A nanobody against a DUF5615 domain-containing protein

The binder covers a surface of this DUF5615 domain-containing protein where a helical face, with both aromatic and charged side chains, lies beside strands and their adjoining loops.

Target sequence: MKFLVDMPLSPKTAKFLLSLGYDAIHLFEVSQITATDSEIIEMGKKQNRIILTMDLDFGTILAHTGASIPGVIIFRIRYATVDRVNFYLKKLLGTFTEGKIKNSVIVIEETRIRHRPLPIKSE

The starting binder is a nanobody: QVQLVESGGGLVQAGGSLRLSCAASRSISIDYIMGWYRQAPGKQRELVADIDGDGGTIYADSVKGRFTIARDNAKNTAYLQMNSLKPEDTAVYYCNALDFEDTGPALWGQGTQVTVSS

The two are predicted to dock like this:
């Protein structure tokens, strides 16, 4: 799996994913600190990268466009330290299949985990 | 139906120790993260500690070095050892279990009161 780590999350999370054997880049590392949510989604789609973010708007955009990719993992936890994000991320990656992650919007909260397969359409 | 039952709360003097237990009524898979949270009157609920099925742990900064979370998977139980207790640790302590295998709402216990007198 390949990952694109959004600005609200630390470059240390991208480094953590590399240490687990995944391919990961952080937007800061590629000089994309001003990219819009739509630009980040397009980058994830073109590079076949799952987006890590804290921004619920990614789910809304994917629902509006009806896209099947990229997968998005959204962290909505209080006390979102690097260590806690990485702790939850490692658990998710150890439990979910690649197919379940790359074609879904997943929202991680302390009170629940939400999983919504893509595409999200109002047909 | 899986239920979480907390026990071990009570009144203790500052500097004292307590051990909380959180027992699940049925088997809980290693794919759960179990955690302890606390809520003082008039405050938002806050993290105390998390533990995964493999023994990985996270602690809030306010309890690091004083509290230890442990998990006995065979007994479906998480423990919170609380040492060097302070009056600011006074709260209702809640256990939770967040299921990564079957997504949805976390399981929550009813809470146990911890009161630390000065």

Numbering is sequential along each chain, rather than by an antibody scheme. All structures and binding outcomes here are computed predictions, and none comes from an experiment. Each design is made from and compared with the working design, the best so far. Swaps always name binder residues.

Does Asp31Asn, in CDR1, help or harm predicted binding?

Prediction: Neither, really. Asp31 forms a salt bridge with target Lys91 and rests against target Thr95. Neutral asparagine keeps only the threonine contact, which suggests the bridge is dispensable. The working design stays.

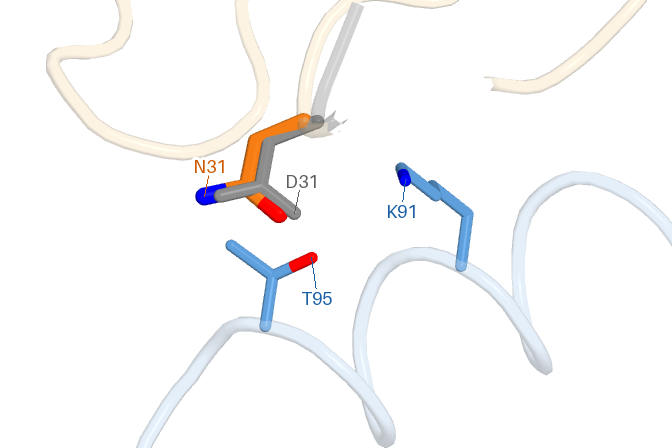
Asp31Asn beside target Lys91 and Thr95, with the old side chain gray, the new one orange and target residues blue. Only one of the repeated predictions is pictured each time, with dashes for its possible hydrogen bonds; some don't hold up in repeat predictions, and the text doesn't count them.

Does Glu101Asp, in CDR3, reduce the binder's modelled hold on the target?

Prediction: Yes, greatly. Glu101 only grazes target Thr95 and Lys100, and the shorter aspartate grazes just Thr95. Reach toward the positive lysine may matter, but such faint contacts do not explain so large a loss.

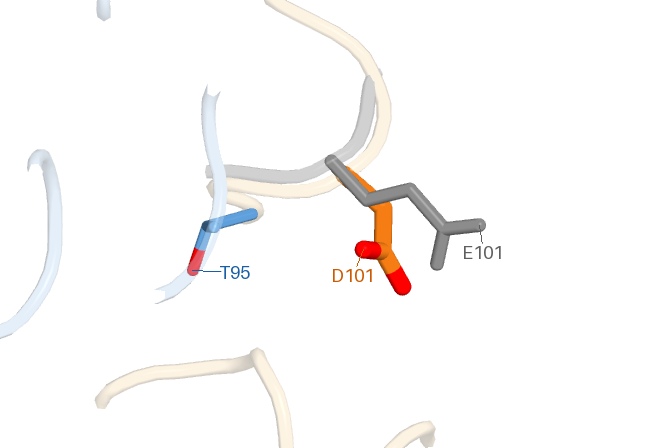
Glu101Asp beside target Thr95.

If the working design acquires Asp52Asn/Leu98Val, which way does predicted binding move?

Prediction: Far downward, most likely. Asp52 in CDR2 lies against target Phe87, while Leu98 in CDR3 nestles against target Tyr88, Arg112 and Ile113. The variant cannot be placed reliably on the target. Valine may be too short to fill leucine's space, but either swap could be responsible.

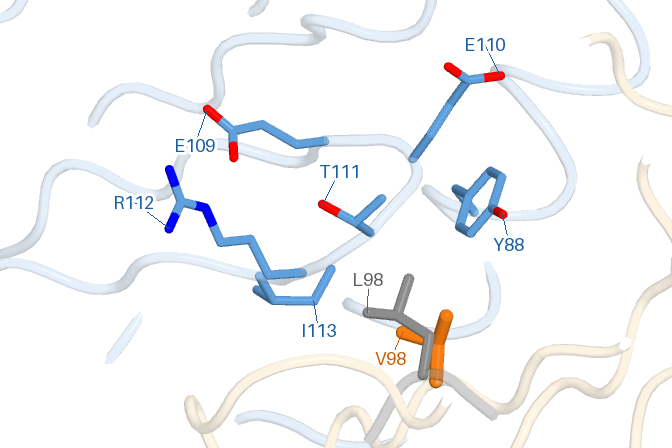
Leu98Val with target Tyr88 and the stretch from Glu109 to Ile113.

Is the Asp50Gln/Phe100Gln version, changed in CDR2 and CDR3, a better predicted binder than the working design?

Prediction: No, it is much poorer. Asp50 pairs with target Arg84, and Phe100 sits among target Tyr88, Lys91, Leu92, Thr95 and Ile113. No dependable bound structure emerges for the variant. Removing a charge and putting a polar amide in a largely oily site could both hurt.

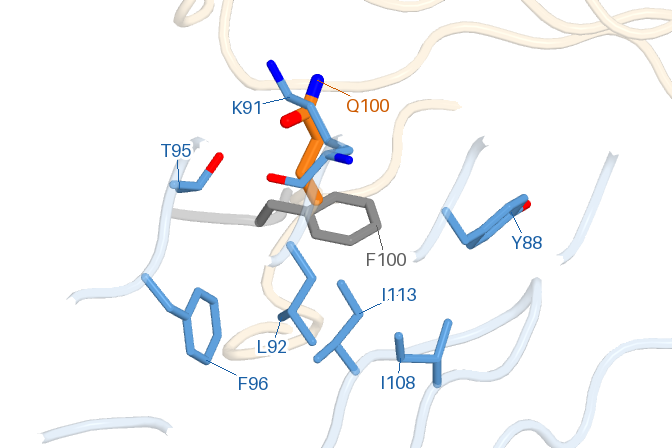
Phe100Gln, laid onto the earlier design's pose, among target Tyr88, Lys91, Leu92, Thr95 and Ile113.

Does Leu98Tyr leave modelled binding better or worse?

Prediction: Worse. Tyrosine trades leucine's contacts with target Tyr88, Arg112 and Ile113 for one with target Thr111, and the binder's framework Tyr37 loses its hydrogen bond to target Arg84. The larger ring probably fits poorly in leucine's space and unsettles its neighbours.

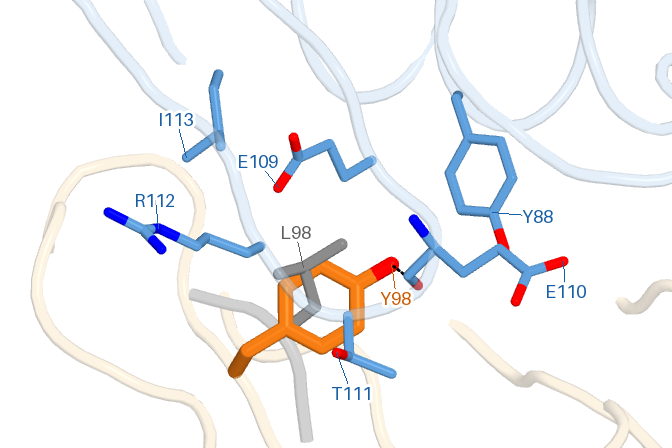
Leu98Tyr with target Tyr88, Thr111, Arg112 and Ile113.

Does Asp31Glu leave predicted binding unchanged?

Prediction: Yes, essentially unchanged. The longer acid keeps the salt bridge to target Lys91, leans against that lysine and adds a hydrogen bond to target Thr95. Extra contacts need not bring a gain, and the working design keeps Asp31.

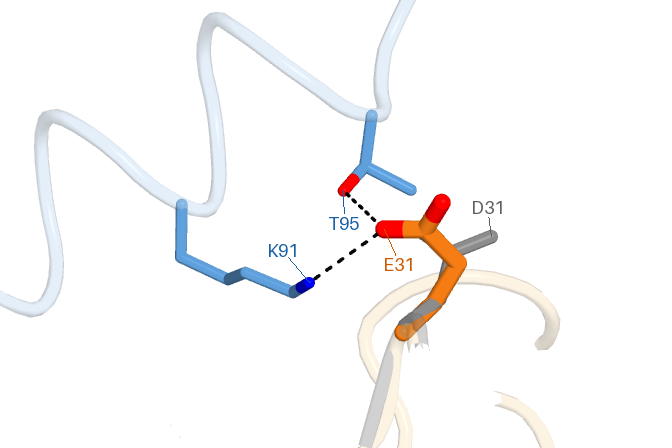
Asp31Glu beside target Lys91 and Thr95.

Does Asp31Ser/Thr103Val, in CDR1 and CDR3, help or harm predicted binding?

Prediction: It helps. Ser31 gives up the salt bridge and only brushes target Lys91 and Thr95. Val103 meets target Phe96 and Ile113 as threonine does, but offers these hydrophobic partners a methyl in place of a hydroxyl. That is a plausible source of the gain, though neither swap is tested alone. Meanwhile, binder Asp50 loses its bridge to target Arg84 and gains a hydrogen bond to target Tyr88. Both swaps enter the working design.

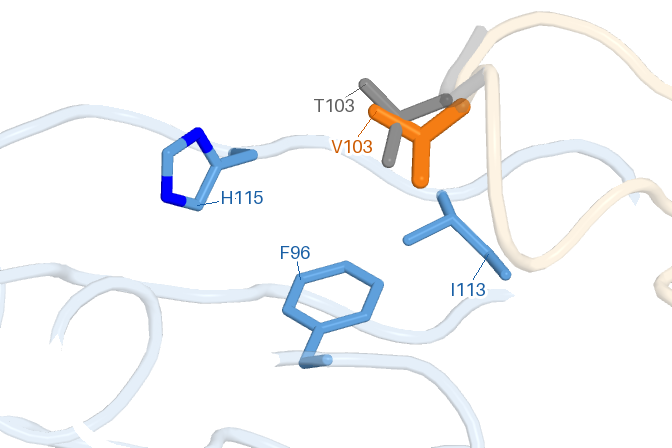
Thr103Val with target Phe96, Ile113 and His115.

Does Ile30Pro/Leu98Trp, in CDR1 and CDR3, reduce the modelled hold?

Prediction: Yes, the hold is reduced. The backbone hydrogen bond from Ile30 to target Lys91 disappears, although binder Ser31 makes one instead. Trp98 touches target Tyr88, Thr111 and Arg112, but binder residues 98, 103 and 104 all lose contact with target Ile113. The bulky ring may lever CDR3 away, though the proline could contribute.

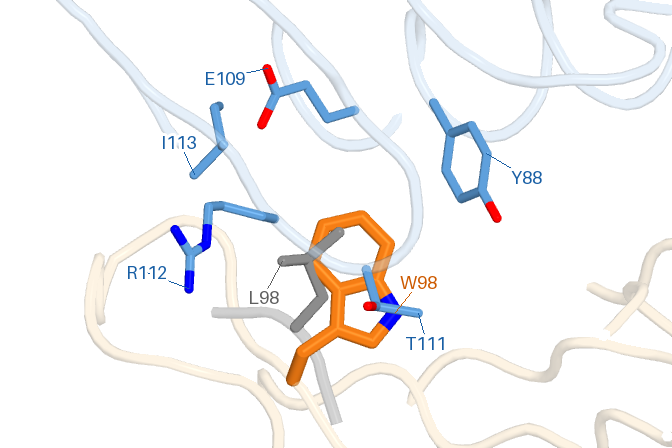
Leu98Trp with target Tyr88, Thr111, Arg112 and Ile113.

If the working design acquires Gly56Ser/Ala106Val, where does predicted binding go?

Prediction: Steeply downward, most likely. In CDR2, Ser56 skims target Phe87 as glycine does, and also target Lys90. In CDR3, Val106 keeps alanine's backbone hydrogen bond and contact with target Thr111. Binder Leu98 loses target Arg112, hinting at crowding, but the contacts explain little of the drop.

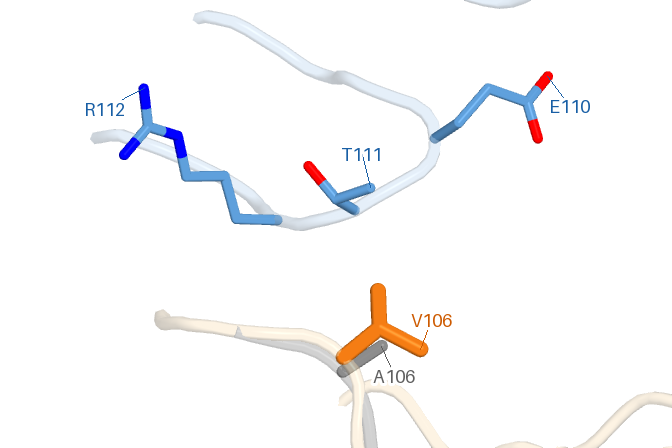
Ala106Val with target Glu110, Thr111 and Arg112.

Is the Ile51Val/Thr57Ile version, changed twice in CDR2, a better predicted binder?

Prediction: No, the two are on par. Both positions have only glancing contact with target Phe87 before and after, so these side chains probably contribute little to the interface. Neither swap is carried forward.

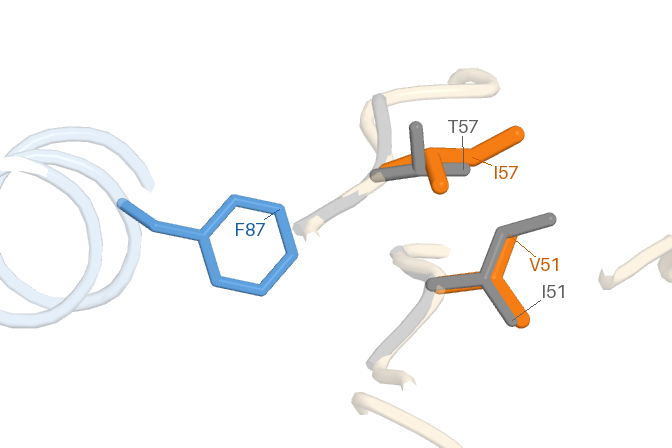
Ile51Val/Thr57Ile near target Phe87.

Does Leu98Asn/Gly104Asp, both in CDR3, leave modelled binding better or worse?

Prediction: Much worse. Leu98 lies against target Arg112 and Ile113, and Gly104 joins that isoleucine through a hydrogen bond between backbones. The variant has no trustworthy placement. It makes a hydrophobic contact polar and adds a side chain where the backbones meet, and either could be costly.

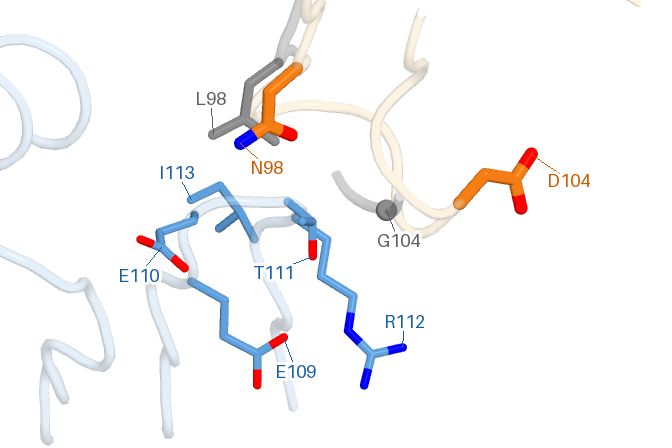
Leu98Asn/Gly104Asp beside the target stretch from Glu109 to Ile113.

Does Gly104Gln leave predicted binding unchanged?

Prediction: No, it falls sharply. The backbone bond to target Ile113 is lost, and glutamine merely brushes target Thr111, Arg112 and Ile113. The pairing may need glycine's small size or its unusual backbone freedom.

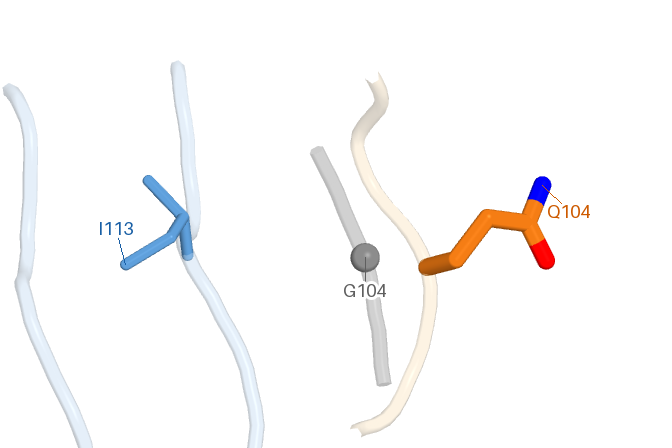
Gly104Gln beside target Ile113.

Does Asp50Glu, in CDR2, help or harm predicted binding?

Prediction: It helps. In the working design, Asp50 touches target Phe87 and hydrogen bonds to target Tyr88. Glutamate keeps both contacts, presses against Tyr88 and restores the salt bridge to target Arg84. Its extra methylene apparently lets one acid reach arginine and tyrosine together. Binder Leu47 and Ile58 also regain contact with target Tyr79 and Asp83, respectively. Glu50 joins the working design.

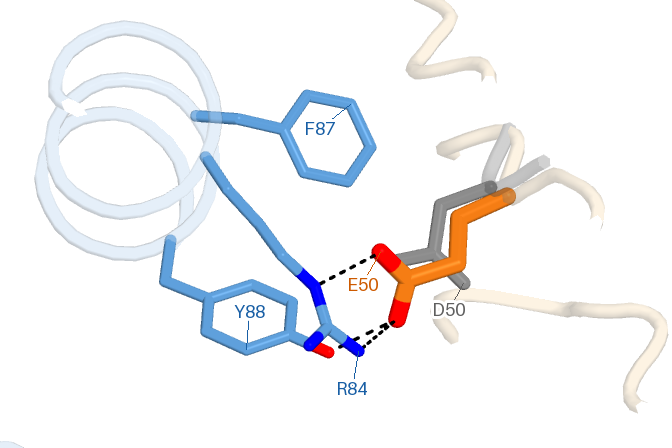
Asp50Glu with target Arg84, Phe87 and Tyr88.

Does Ile33Leu/Leu98Tyr, in CDR1 and CDR3, reduce the modelled hold?

Prediction: Yes, by a wide margin. Ile33 lies against target Phe87, Tyr88 and Lys91, whereas leucine, branched differently, meets only Phe87. Tyr98 again leaves target Arg112 and Ile113 for Thr111, and binder Tyr37 and Glu50 both lose their bonds to target Arg84. The tyrosine is unfavorable alone in an earlier design, so Leu33's share is uncertain.

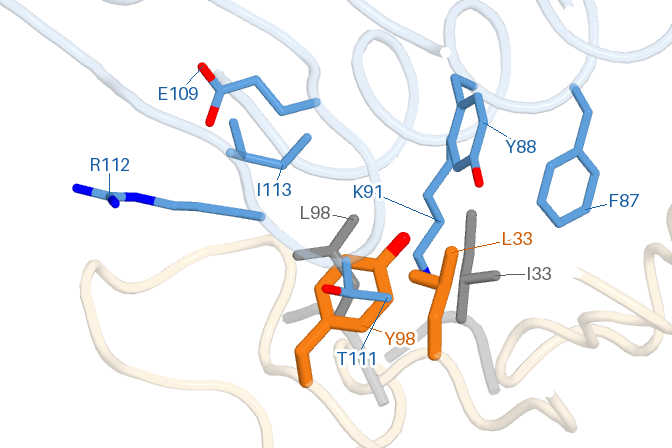
Ile33Leu/Leu98Tyr with target Phe87, Tyr88, Lys91, Thr111, Arg112 and Ile113.

If the working design acquires Gly104Pro, which way does predicted binding move?

Prediction: Far downward, most likely. Proline loses the backbone bond to target Ile113 and only grazes target Arg112. It is rigid and has no amide hydrogen to donate, but glutamine has one and also loses the bond, so the shared problem seems to be giving up glycine.

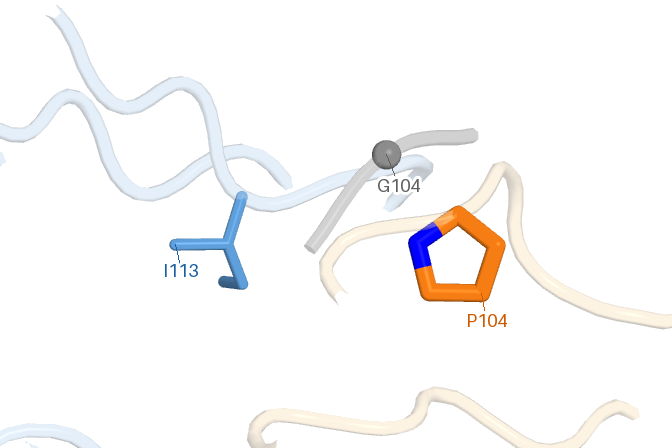
Gly104Pro beside target Ile113.

Is the Asp99Ile version, changed in CDR3, a better predicted binder?

Prediction: No, it is far poorer. Both residues scarcely reach target Ile113, so direct contacts do not account for this. Binder Phe100 loses contact with target Tyr88, suggesting that aspartate may help shape the loop that presents the ring.

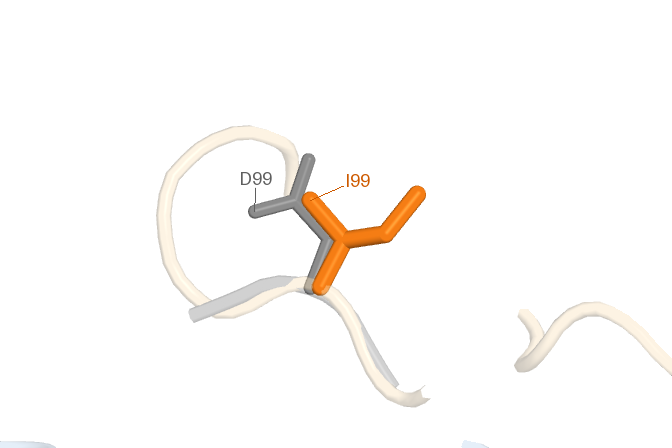
Asp99Ile, with no target residue close enough to be drawn.

Does Asn96Ile/Phe100Ile, both in CDR3, leave modelled binding better or worse?

Prediction: Considerably worse. Position 96 has only faint contact with target Glu110 either way. Ile100 keeps target Lys91, Leu92, Thr95 and Ile113 but misses Tyr88, while binder Val103 slips off target Phe96 and Ile113. The site may need a broad ring as well as hydrophobicity, though Ile96 could share the blame.

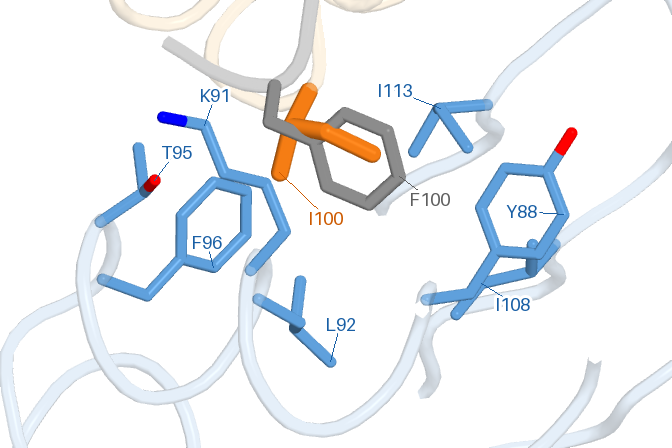
Asn96Ile/Phe100Ile shown at position 100, among target Tyr88, Lys91, Leu92, Thr95 and Ile113.

Does Gly104Glu leave predicted binding unchanged?

Prediction: No, it drops heavily. The backbone bond to target Ile113 vanishes, and binder Val103 loses target Phe96 and Ile113. Glutamate only skims target Arg112, with no salt bridge. A side chain here again seems to disrupt the backbone pairing.

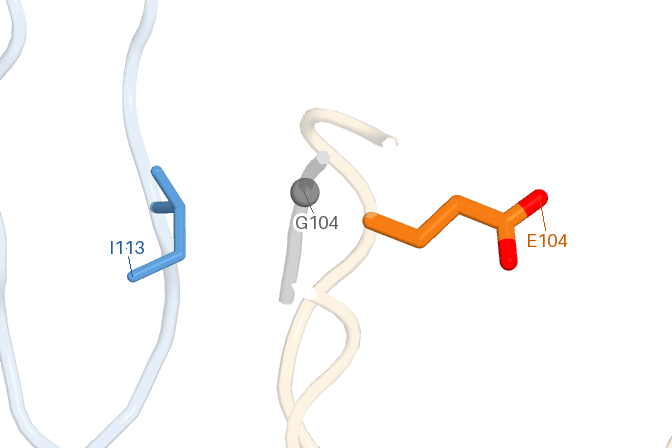
Gly104Glu beside target Ile113.

The best design overall carries Asp31Ser/Asp50Glu/Thr103Val. It is predicted to bind far better than the starting nanobody, and its interface is modelled with confidence.

Final sequence: QVQLVESGGGLVQAGGSLRLSCAASRSISISYIMGWYRQAPGKQRELVAEIDGDGGTIYADSVKGRFTIARDNAKNTAYLQMNSLKPEDTAVYYCNALDFEDVGPALWGQGTQVTVSS

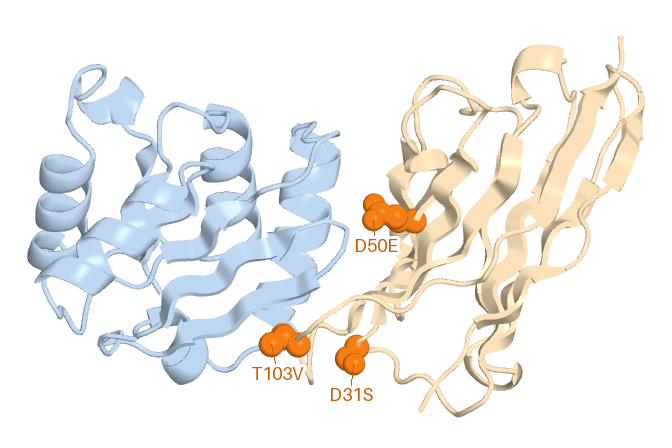
The whole final complex, with the target pale blue, the binder pale orange and the side chains that differ from the start as orange spheres.

On the target's helical face, the predictions favor a long acid at binder position 50, reaching both Arg84 and Tyr88. Binder Tyr37 also bonds to Arg84, while binder Ile33 and Ile58 cover target Phe87. Binder position 31 is permissive, and its salt bridge to target Lys91 appears unnecessary.

Around target Ile113, they favor closely fitted hydrophobic side chains on the binder: leucine at 98, phenylalanine at 100 and valine at 103, although the evidence for the last two comes from paired swaps. Binder Gly104 and Ala106 pair their backbones with target Ile113 and Thr111, and glycine is strongly preferred at 104.

The predictions weigh against large rings at binder position 98, any of the tested side chains at 104, and designs that make 98 or 100 polar. They also favor keeping binder Asp99 and Glu101, where the tested swaps are very costly even though those residues hardly touch the target.